# Side-chain swaps in a minibinder against a Brevundimonas TonB domain

An arginine on a β-strand, flanked by two phenylalanines, marks this site on the TonB C-terminal domain-containing protein from Brevundimonas. The binder is an 84-residue minibinder. All structures and binding effects here are computed and would need confirming by experiment.

Target sequence: MAALGAQVTPNWNLNCDMPGMDDLVIRVTVRLSADGQIIGTPRLQDTRNDPTWRAASEAMLRALRATSPFTVPDGFQAQEVPFRFETKRQCGNR

Starting design: SVANDAYIEVGEVGGKKVARLEYPFGNLKATAEVSKDQKTVELNLVNFDLASKKERAKLKELKAVAEKIRKQLGLESVTVYQVV

Folding the sequences together gives this model.
């Protein structure tokens, strides 16, 4: 089965040339149904107002919506899934 | 086992509770640290395949270690992140 986070990153579009874009850690919790649908609104753990953070985190929320429904493993139960998305990894994979 | 292969530090620096766990396992790795708000042990998993029985067993060991760290430091919870 594909990793849940790996399904998101193809939809996560970052401008890696923005100042500090290669140095962010976005923690987001997503509640998934047993069939991989997002339930409710994904919850960011941190809030910052600087433009680079806002760009990365808003892009993350869009990427999560675009990914739903997730492909989930057999026997997956409805649960919250905490993710740690690292812009360094995303910008290093371009 | 995790206990034999991991690097683990637990203590305090400057009045802040700190923890560091680093675990390699083939091409897998995990880290742990104390959250910025000092309430949580954050267990960060890299390249885990949860369909693998062996990797699920190792995750169970890692969670047990993180829980021991939580108890030692008197923190509120353990959160397991998948690093992406």
């Amino acid at each position: 089965m594909a990793a849940l986070g790996a399904q998101v990153t193809p939809n996560w579009n970052l401008n890696c040339d923005m100042p500090g874009m290669d140095d962010l850690v976005i923690r987001v919790t997503v509640r998934l149904s047993a069939d991989g649908q997002i339930i409710g609104t994904p919850r960011l753990q941190d809030t910052r107002n600087d433009p680079t953070w806002r760009a990365a985190s808003e892009a993350m929320l869009r990427a999560l919506r675009a990914t739903s429904p997730f492909t989930v493993p057999d026997g997956f139960q409805a649960q919250e899934v905490p993710f740690r998305f690292e812009t360094k990894r995303q910008c290093g994979n371009r | 086992s995790v206990a034999n292969d991991a690097y683990i530090e637990v203590g305090e620096v400057g009045g802040k509770k700190v923890a560091r766990l680093e675990y390699p396992f083939g091409n897998l790795k995990a880290t742990a640290e104390v959250s910025k708000d000092q309430k949580t042990v954050e267990l960060n998993l890299v390249n885990f395949d949860l369909a693998s029985k062996k990797e699920r067993a190792k995750l169970k060991e890692l969670k047990a270690v993180a829980e021991k760290i939580r108890k030692q430091l008197g923190l509120e919870s353990v959160t397991v992140y998948q690093v992406v």

That arginine is the target's Arg84. In the starting model, the binder's last strand lies alongside it, with binder Gln82 and Val84 making backbone hydrogen bonds to the target's Pro82–Glu86 stretch. Binder Glu33 forms salt bridges with target Arg27 and Arg84, and binder Glu42 with Arg27. Each variant is built from the running best and compared with it, beginning with the starting design.

## L59F

The L59F variant is predicted to be the weaker binder. Binder Leu59 sits in the helix with no steady target contact, yet with phenylalanine there the complex cannot be modelled with confidence. The contacts do not explain this, though the larger ring may disturb the binder's own packing. The starting design stays.

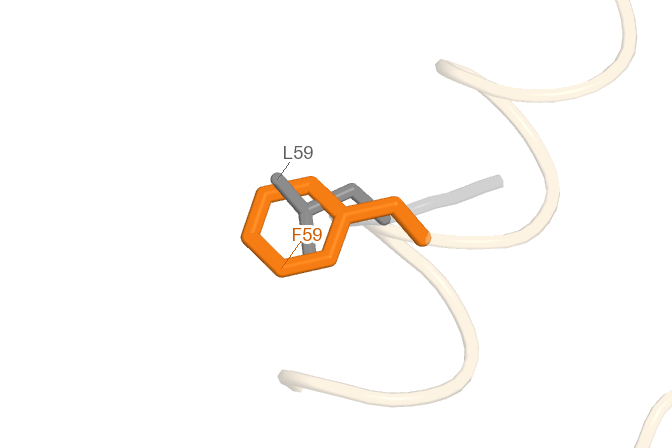
L59F, with no target residue near enough to draw; close-ups show the old side chain in gray, the new in orange and target residues in blue. Throughout, dashed lines are the polar contacts of just the one model drawn; a bond that most other predictions lack is treated as absent in the text.

## E42R and Y81H

As a result of E42R and Y81H, much predicted affinity is lost. Binder Glu42 pairs with target Arg27, while binder Tyr81 rests against Arg27, Pro82, Phe83 and Arg84. The variant has no reliable pose and is dropped. Arginine would face a like charge and histidine offers a smaller ring, so either could be responsible.

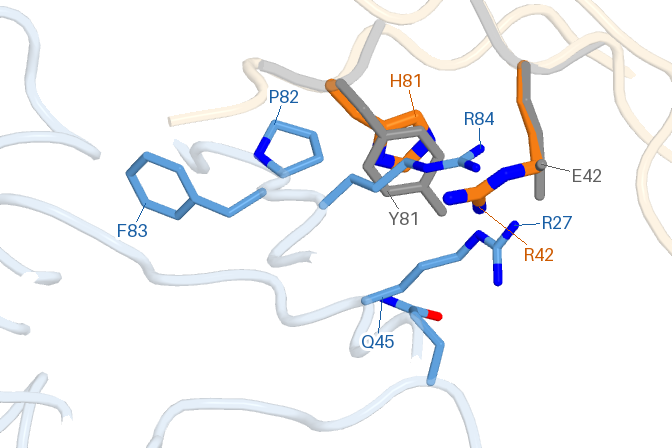
E42R and Y81H laid onto the earlier pose, with target Arg27, Gln45, Pro82, Phe83 and Arg84.

## E33K and V80L

Together, E33K and V80L sharply lower predicted affinity. Lysine puts a positive charge where binder Glu33 meets target Arg27 and Arg84, and leucine enlarges binder Val80, which only grazes target Pro82. No dependable pose emerges. Repulsion is plausible but cannot be separated from the added bulk, and neither swap is kept.

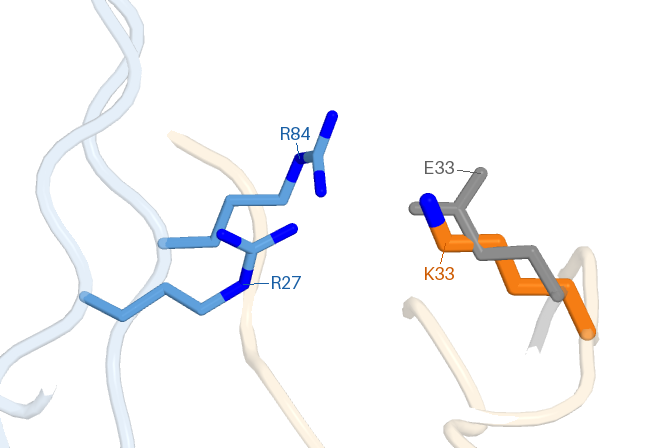
E33K beside target Arg27 and Arg84.

## N44K and V83D

The variant with N44K and V83D is a far weaker binder in the model. Binder Asn44 lies against target Arg84, and binder Val83 against Arg84 and Glu86. Each swap could bring like charges together, lysine near the arginine and aspartate near the glutamate. The binding mode becomes uncertain, and the pair is discarded.

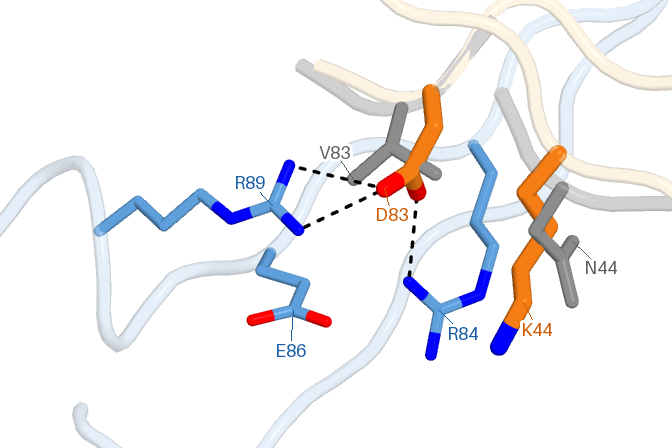
N44K and V83D near target Arg84, Glu86 and Arg89.

## A57E

With A57E, predicted affinity is essentially neither gained nor lost. Neither alanine nor glutamate at this binder helix position makes steady contact with the target, which fits the indifference. Ala57 stays.

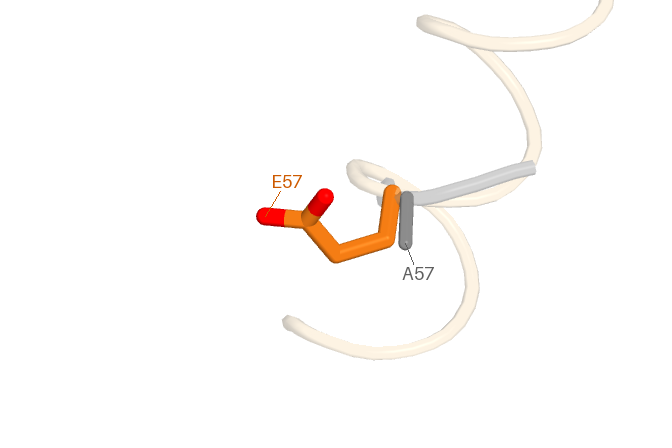
A57E, with no target residue close enough to draw.

## E33L and V46I

Swapping in E33L and V46I greatly lowers expected affinity. Leucine places a hydrophobic group where binder Glu33 meets the two target arginines, and isoleucine enlarges binder Val46, which brushes target Arg89. Without a trustworthy pose, neither can be singled out. The starting design remains the running best.

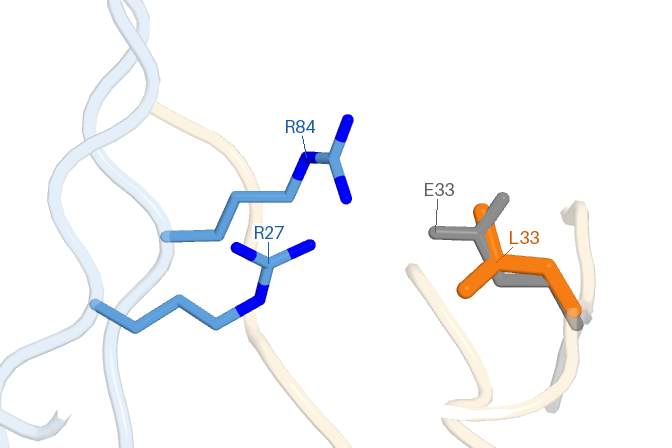
E33L beside target Arg27 and Arg84.

## V18Q and F48Y

The V18Q and F48Y variant is predicted to be by far the stronger binder, and becomes the running best. Binder position 18 has no steady target contact before or after. In a binder loop, Phe48 has none either, while Tyr48 lightly touches target Ala3 and Leu4.

More changes elsewhere: binder Glu42 adds a salt bridge to target Arg84, Val46 settles against target Arg89, and Leu50 meets target Leu4. The pair may help indirectly by reseating the binder, though neither swap can be credited alone.

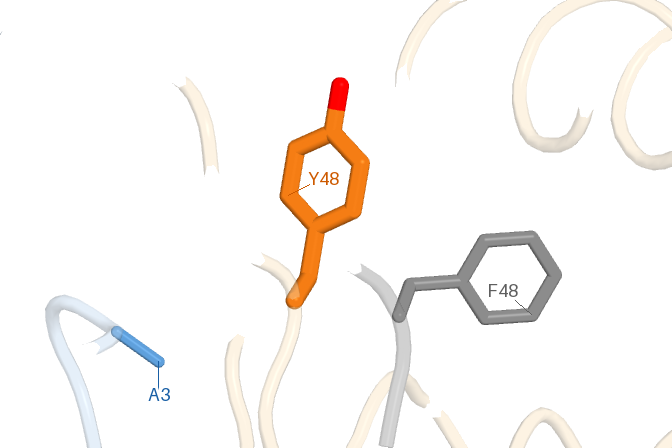
F48Y beside target Ala3.

## L50M

As a result of L50M, a large share of predicted affinity is lost. Binder Leu50 nestles against target Leu4, Pro73 and Phe76, whereas methionine finds no steady contact. Binder Leu45 and Tyr48 pick up target Met1, but Glu42 and Asn44 lose Arg84, and Val46 loses Arg89. Branched leucine seems to anchor this hydrophobic patch better than flexible methionine, so it stays.

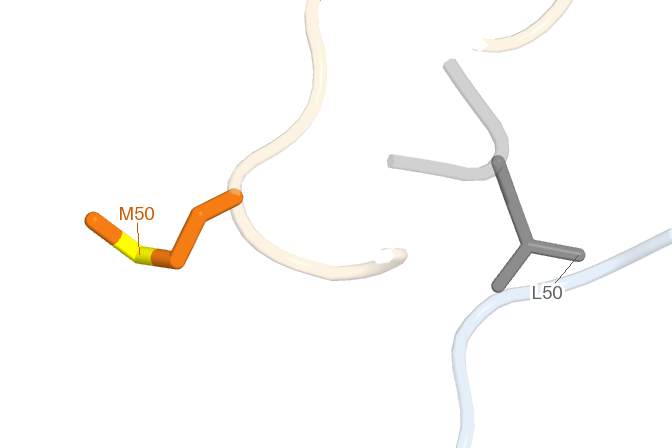
L50M with the old binder laid onto the new pose and no target residue near enough to draw.

## E33H and D49G

The combination of E33H and D49G lowers computed affinity steeply. Binder His33 only skims target Arg84, replacing glutamate's salt bridges. Binder Asp49 lightly touches target Met1, and glycine is similarly loose against Met1, Ala2 and Ala3. Binder Leu50 also loses target Leu4, and Ala51 loses Met1. A more flexible loop could be the cause, although histidine may contribute. Both swaps are dropped.

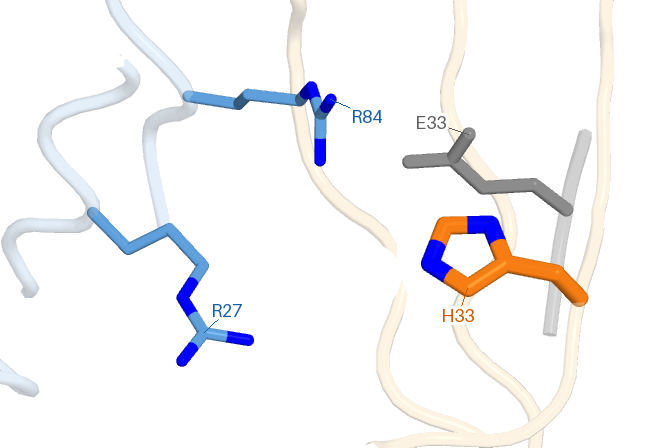
E33H beside target Arg27 and Arg84.

## Y81A and Q82M

The Y81A and Q82M variant is expected to be much the weaker binder. Alanine gives up binder Tyr81's hydrogen bond to target Gln45 and its contact with Arg27, and only brushes Pro82, Phe83 and Arg84. Binder Met82 preserves glutamine's backbone bonds and its contact with target Phe83, and adds target Val81. Binder Glu33 and Glu42 lose their salt bridges to target Arg84, and Asn44 loses its contact there. The missing ring is the likelier cause, though it is not isolated. The running best stands.

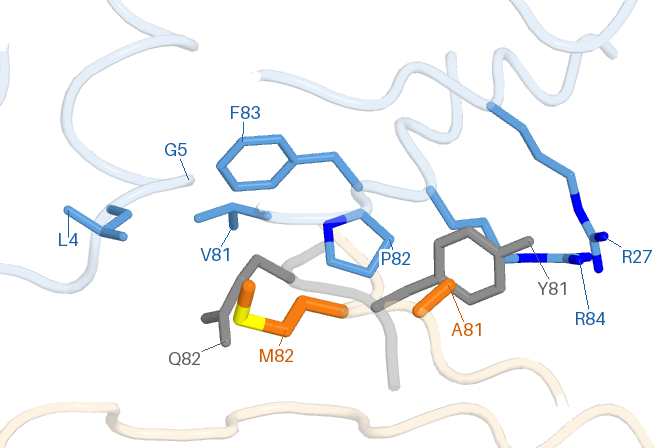
Y81A and Q82M with target Arg27 and the Val81–Arg84 stretch among the residues drawn.

## E33G and A51G

As a result of E33G and A51G, predicted affinity is gained, and both are carried forward. Binder Gly33 has no steady target contact, so the salt bridges to Arg27 and Arg84 disappear. Binder Ala51 rests on target Met1, while glycine just grazes Met1 and Pro73.

The contacts do not explain the gain. Glu33 is evidently dispensable here, perhaps because binder Glu42 serves both arginines. Its lost salt bridges alone are therefore a poor explanation for the earlier losses involving position 33.

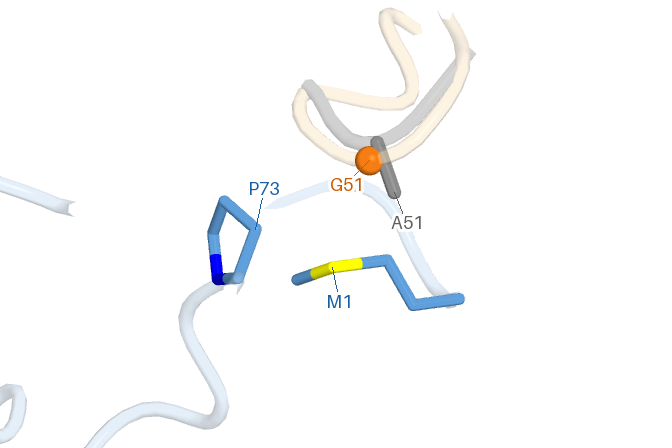
A51G beside target Met1 and Pro73.

## Y81D

On its own, Y81D drastically lowers predicted affinity. Aspartate replaces the binder ring that spans target Arg27 and Pro82 through Arg84 and hydrogen-bonds to Gln45. No convincing pose remains. A negative charge near the arginines apparently cannot replace that broad surface, consistent with the histidine and alanine variants. Tyr81 stays.

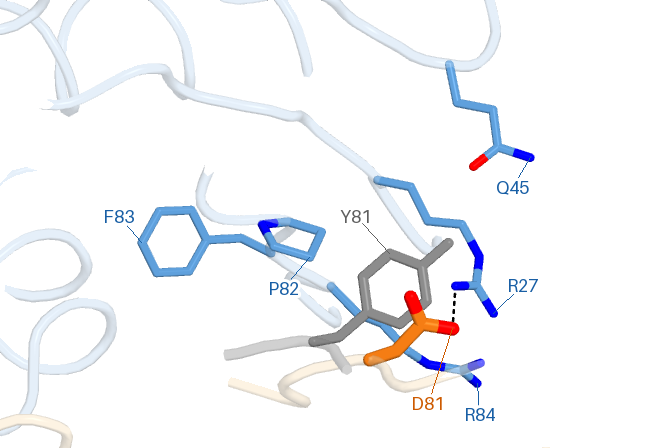
Y81D with target Arg27, Gln45, Pro82, Phe83 and Arg84.

## N44V and V84I

The variant carrying N44V and V84I is modelled as far weaker. Valine removes binder Asn44's polar amide from beside target Arg84. Isoleucine enlarges binder Val84, which fits against target Val8, Trp12 and Phe85 while its backbone bonds to Arg84 and Glu86. Crowding or lost polarity could explain the unresolved pose, and neither swap is retained.

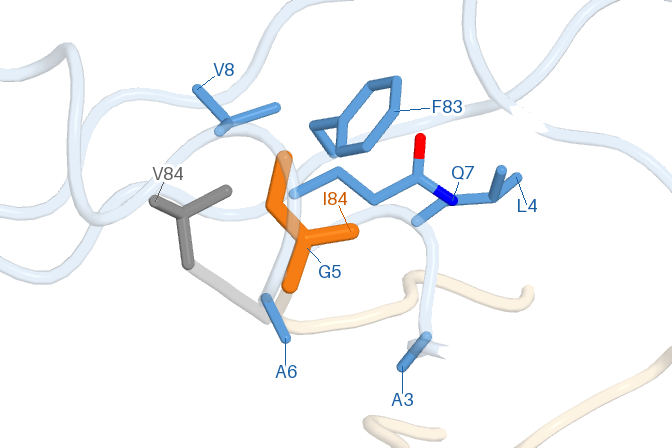
V84I laid onto the earlier pose, with target Ala3 through Val8 and Phe83.

## V80E

With V80E, predicted affinity falls a long way. Both side chains make only glancing contact with target Pro82. Binder Val84 gains target Thr9, but Asn44 loses target Arg84, and Asp49 loses its contact and hydrogen bond with target Met1. The effect looks indirect: valine favors β-strands and may hold this one in shape. It is kept.

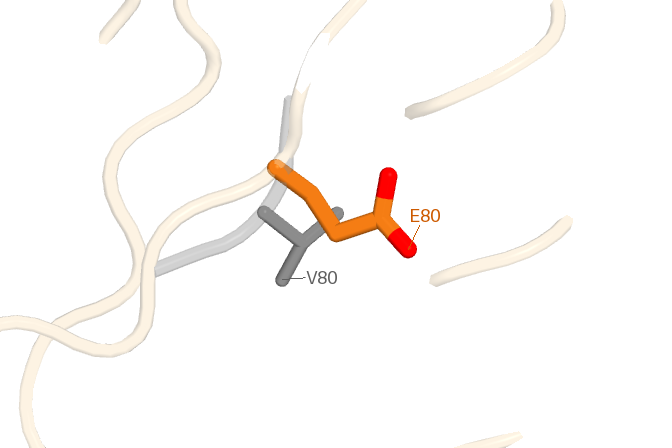
V80E, with no target residue close enough to draw.

## E42Y

The E42Y swap lowers expected affinity severely and is not kept. Binder Glu42 bridges target Arg27 and Arg84, and with tyrosine the binder cannot be placed reliably. With Glu33 gone, this swap removes the remaining salt-bridge partner of those arginines, suggesting that a bulky neutral ring cannot stand in for the carboxylate.

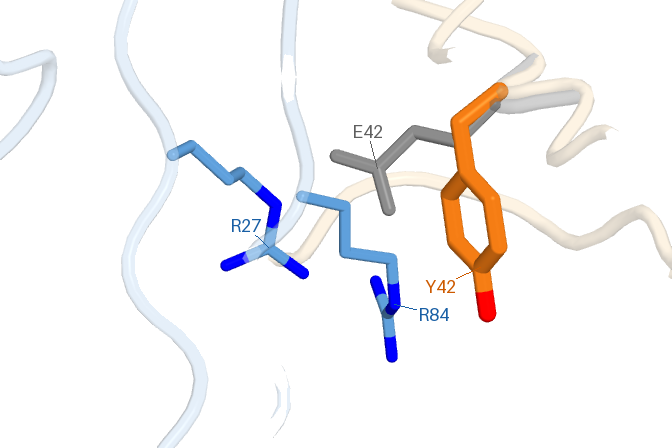
E42Y laid onto the earlier pose, with target Arg27 and Arg84.

## P24K

The P24K variant is predicted to be the stronger binder and becomes the running best. Neither residue at this binder strand position steadily touches the target, so contacts offer no explanation. Lysine restores the backbone NH that proline lacks, which may suit the binder's own sheet.

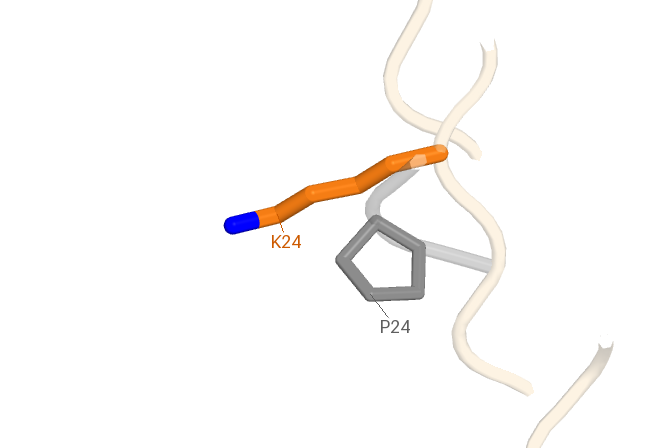
P24K, with no target residue close enough to draw.

## V46W and Q82F

As a result of V46W and Q82F, much computed affinity is lost. Binder Val46 lies against target Arg89, and binder Gln82 against Leu4 and Phe83 within the strand pairing. Either large aromatic could crowd the interface, but there is no credible pose to show which. Both are dropped.

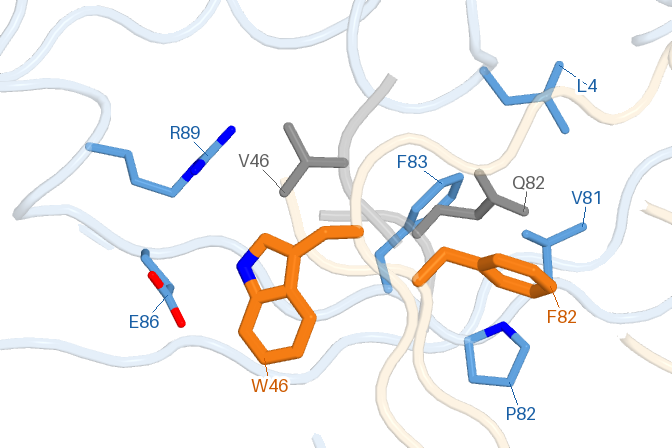
V46W and Q82F with target Leu4, Val81, Pro82, Phe83, Glu86 and Arg89.

## N44H and V83K

Introducing N44H and V83K lowers predicted affinity heavily. Histidine adds bulk where binder Asn44 meets target Arg84. Lysine replaces binder Val83 among target Arg84, Glu86 and Arg89, a mixed-charge surface that may suit neither lysine nor the earlier aspartate. Both of those variants also alter Asn44, so the cause stays open. The pose is uncertain, and the running best holds.

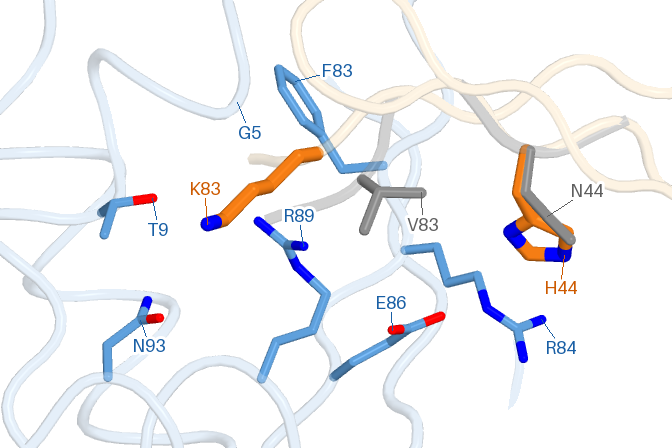
N44H and V83K laid onto the earlier pose, with target Arg84, Glu86 and Arg89 among the residues drawn.

## T79S and V84T

The T79S and V84T variant is predicted to bind far more weakly. Serine removes a methyl group from binder Thr79, which leans on target Pro82. Threonine puts a hydroxyl where binder Val84 meets target Gly5, Val8, Trp12 and Phe85. Polarity in that hydrophobic pocket is a plausible cost, but the swaps are not separated and no firm pose results. Neither is kept.

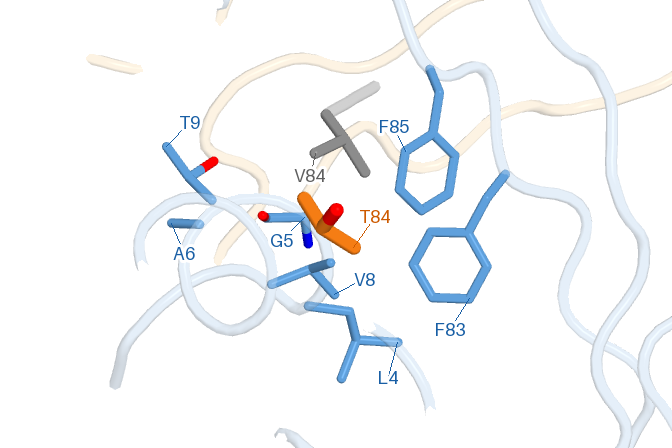
V84T laid onto the earlier pose, with target Gly5, Val8 and Phe85 among the residues drawn.

## The resulting design

The overall best carries V18Q, P24K, E33G, F48Y and A51G. It is predicted to bind far more strongly than the starting design, with a confidently modelled interface.

Final design: SVANDAYIEVGEVGGKKQARLEYKFGNLKATAGVSKDQKTVELNLVNYDLGSKKERAKLKELKAVAEKIRKQLGLESVTVYQVV

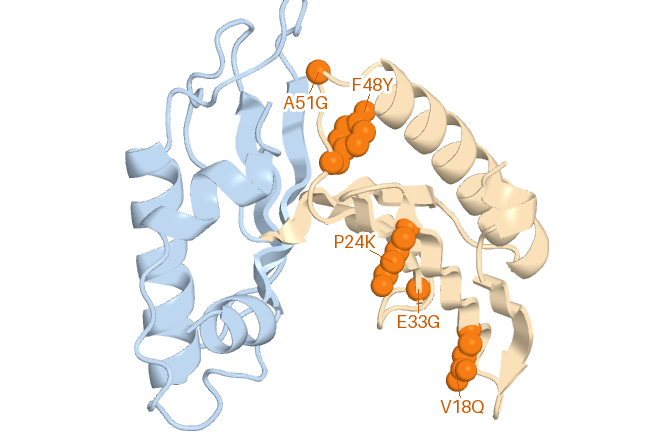
The final complex, with the target pale blue, the binder pale orange and side chains that differ from the start as orange spheres.

## What this target wants

The predictions favor a binder strand paired with the target's Pro82–Glu86 stretch through the backbone of binder Gln82 and Val84. Single swaps give the clearest side-chain preferences: tyrosine at binder position 81 across target Arg27 and Pro82 through Arg84, glutamate at 42 between the two arginines, leucine at 50 against target Leu4, Pro73 and Phe76, and valine at 80, probably for strand shape.

Paired swaps more tentatively favor compact valines at binder positions 46, 83 and 84, the last filling the pocket by target Val8, Trp12 and Phe85. They also support keeping binder Asn44 against target Arg84, Asp49 at Met1, Thr79 on Pro82 and Gln82 by Leu4 and Phe83.

The models argue against adding positive charge near the target's arginines, enlarging closely fitted side chains, or making hydrophobic contacts polar. Predicted gains come instead from the rim of the interface and beyond it, and a second acidic partner for the arginines appears optional.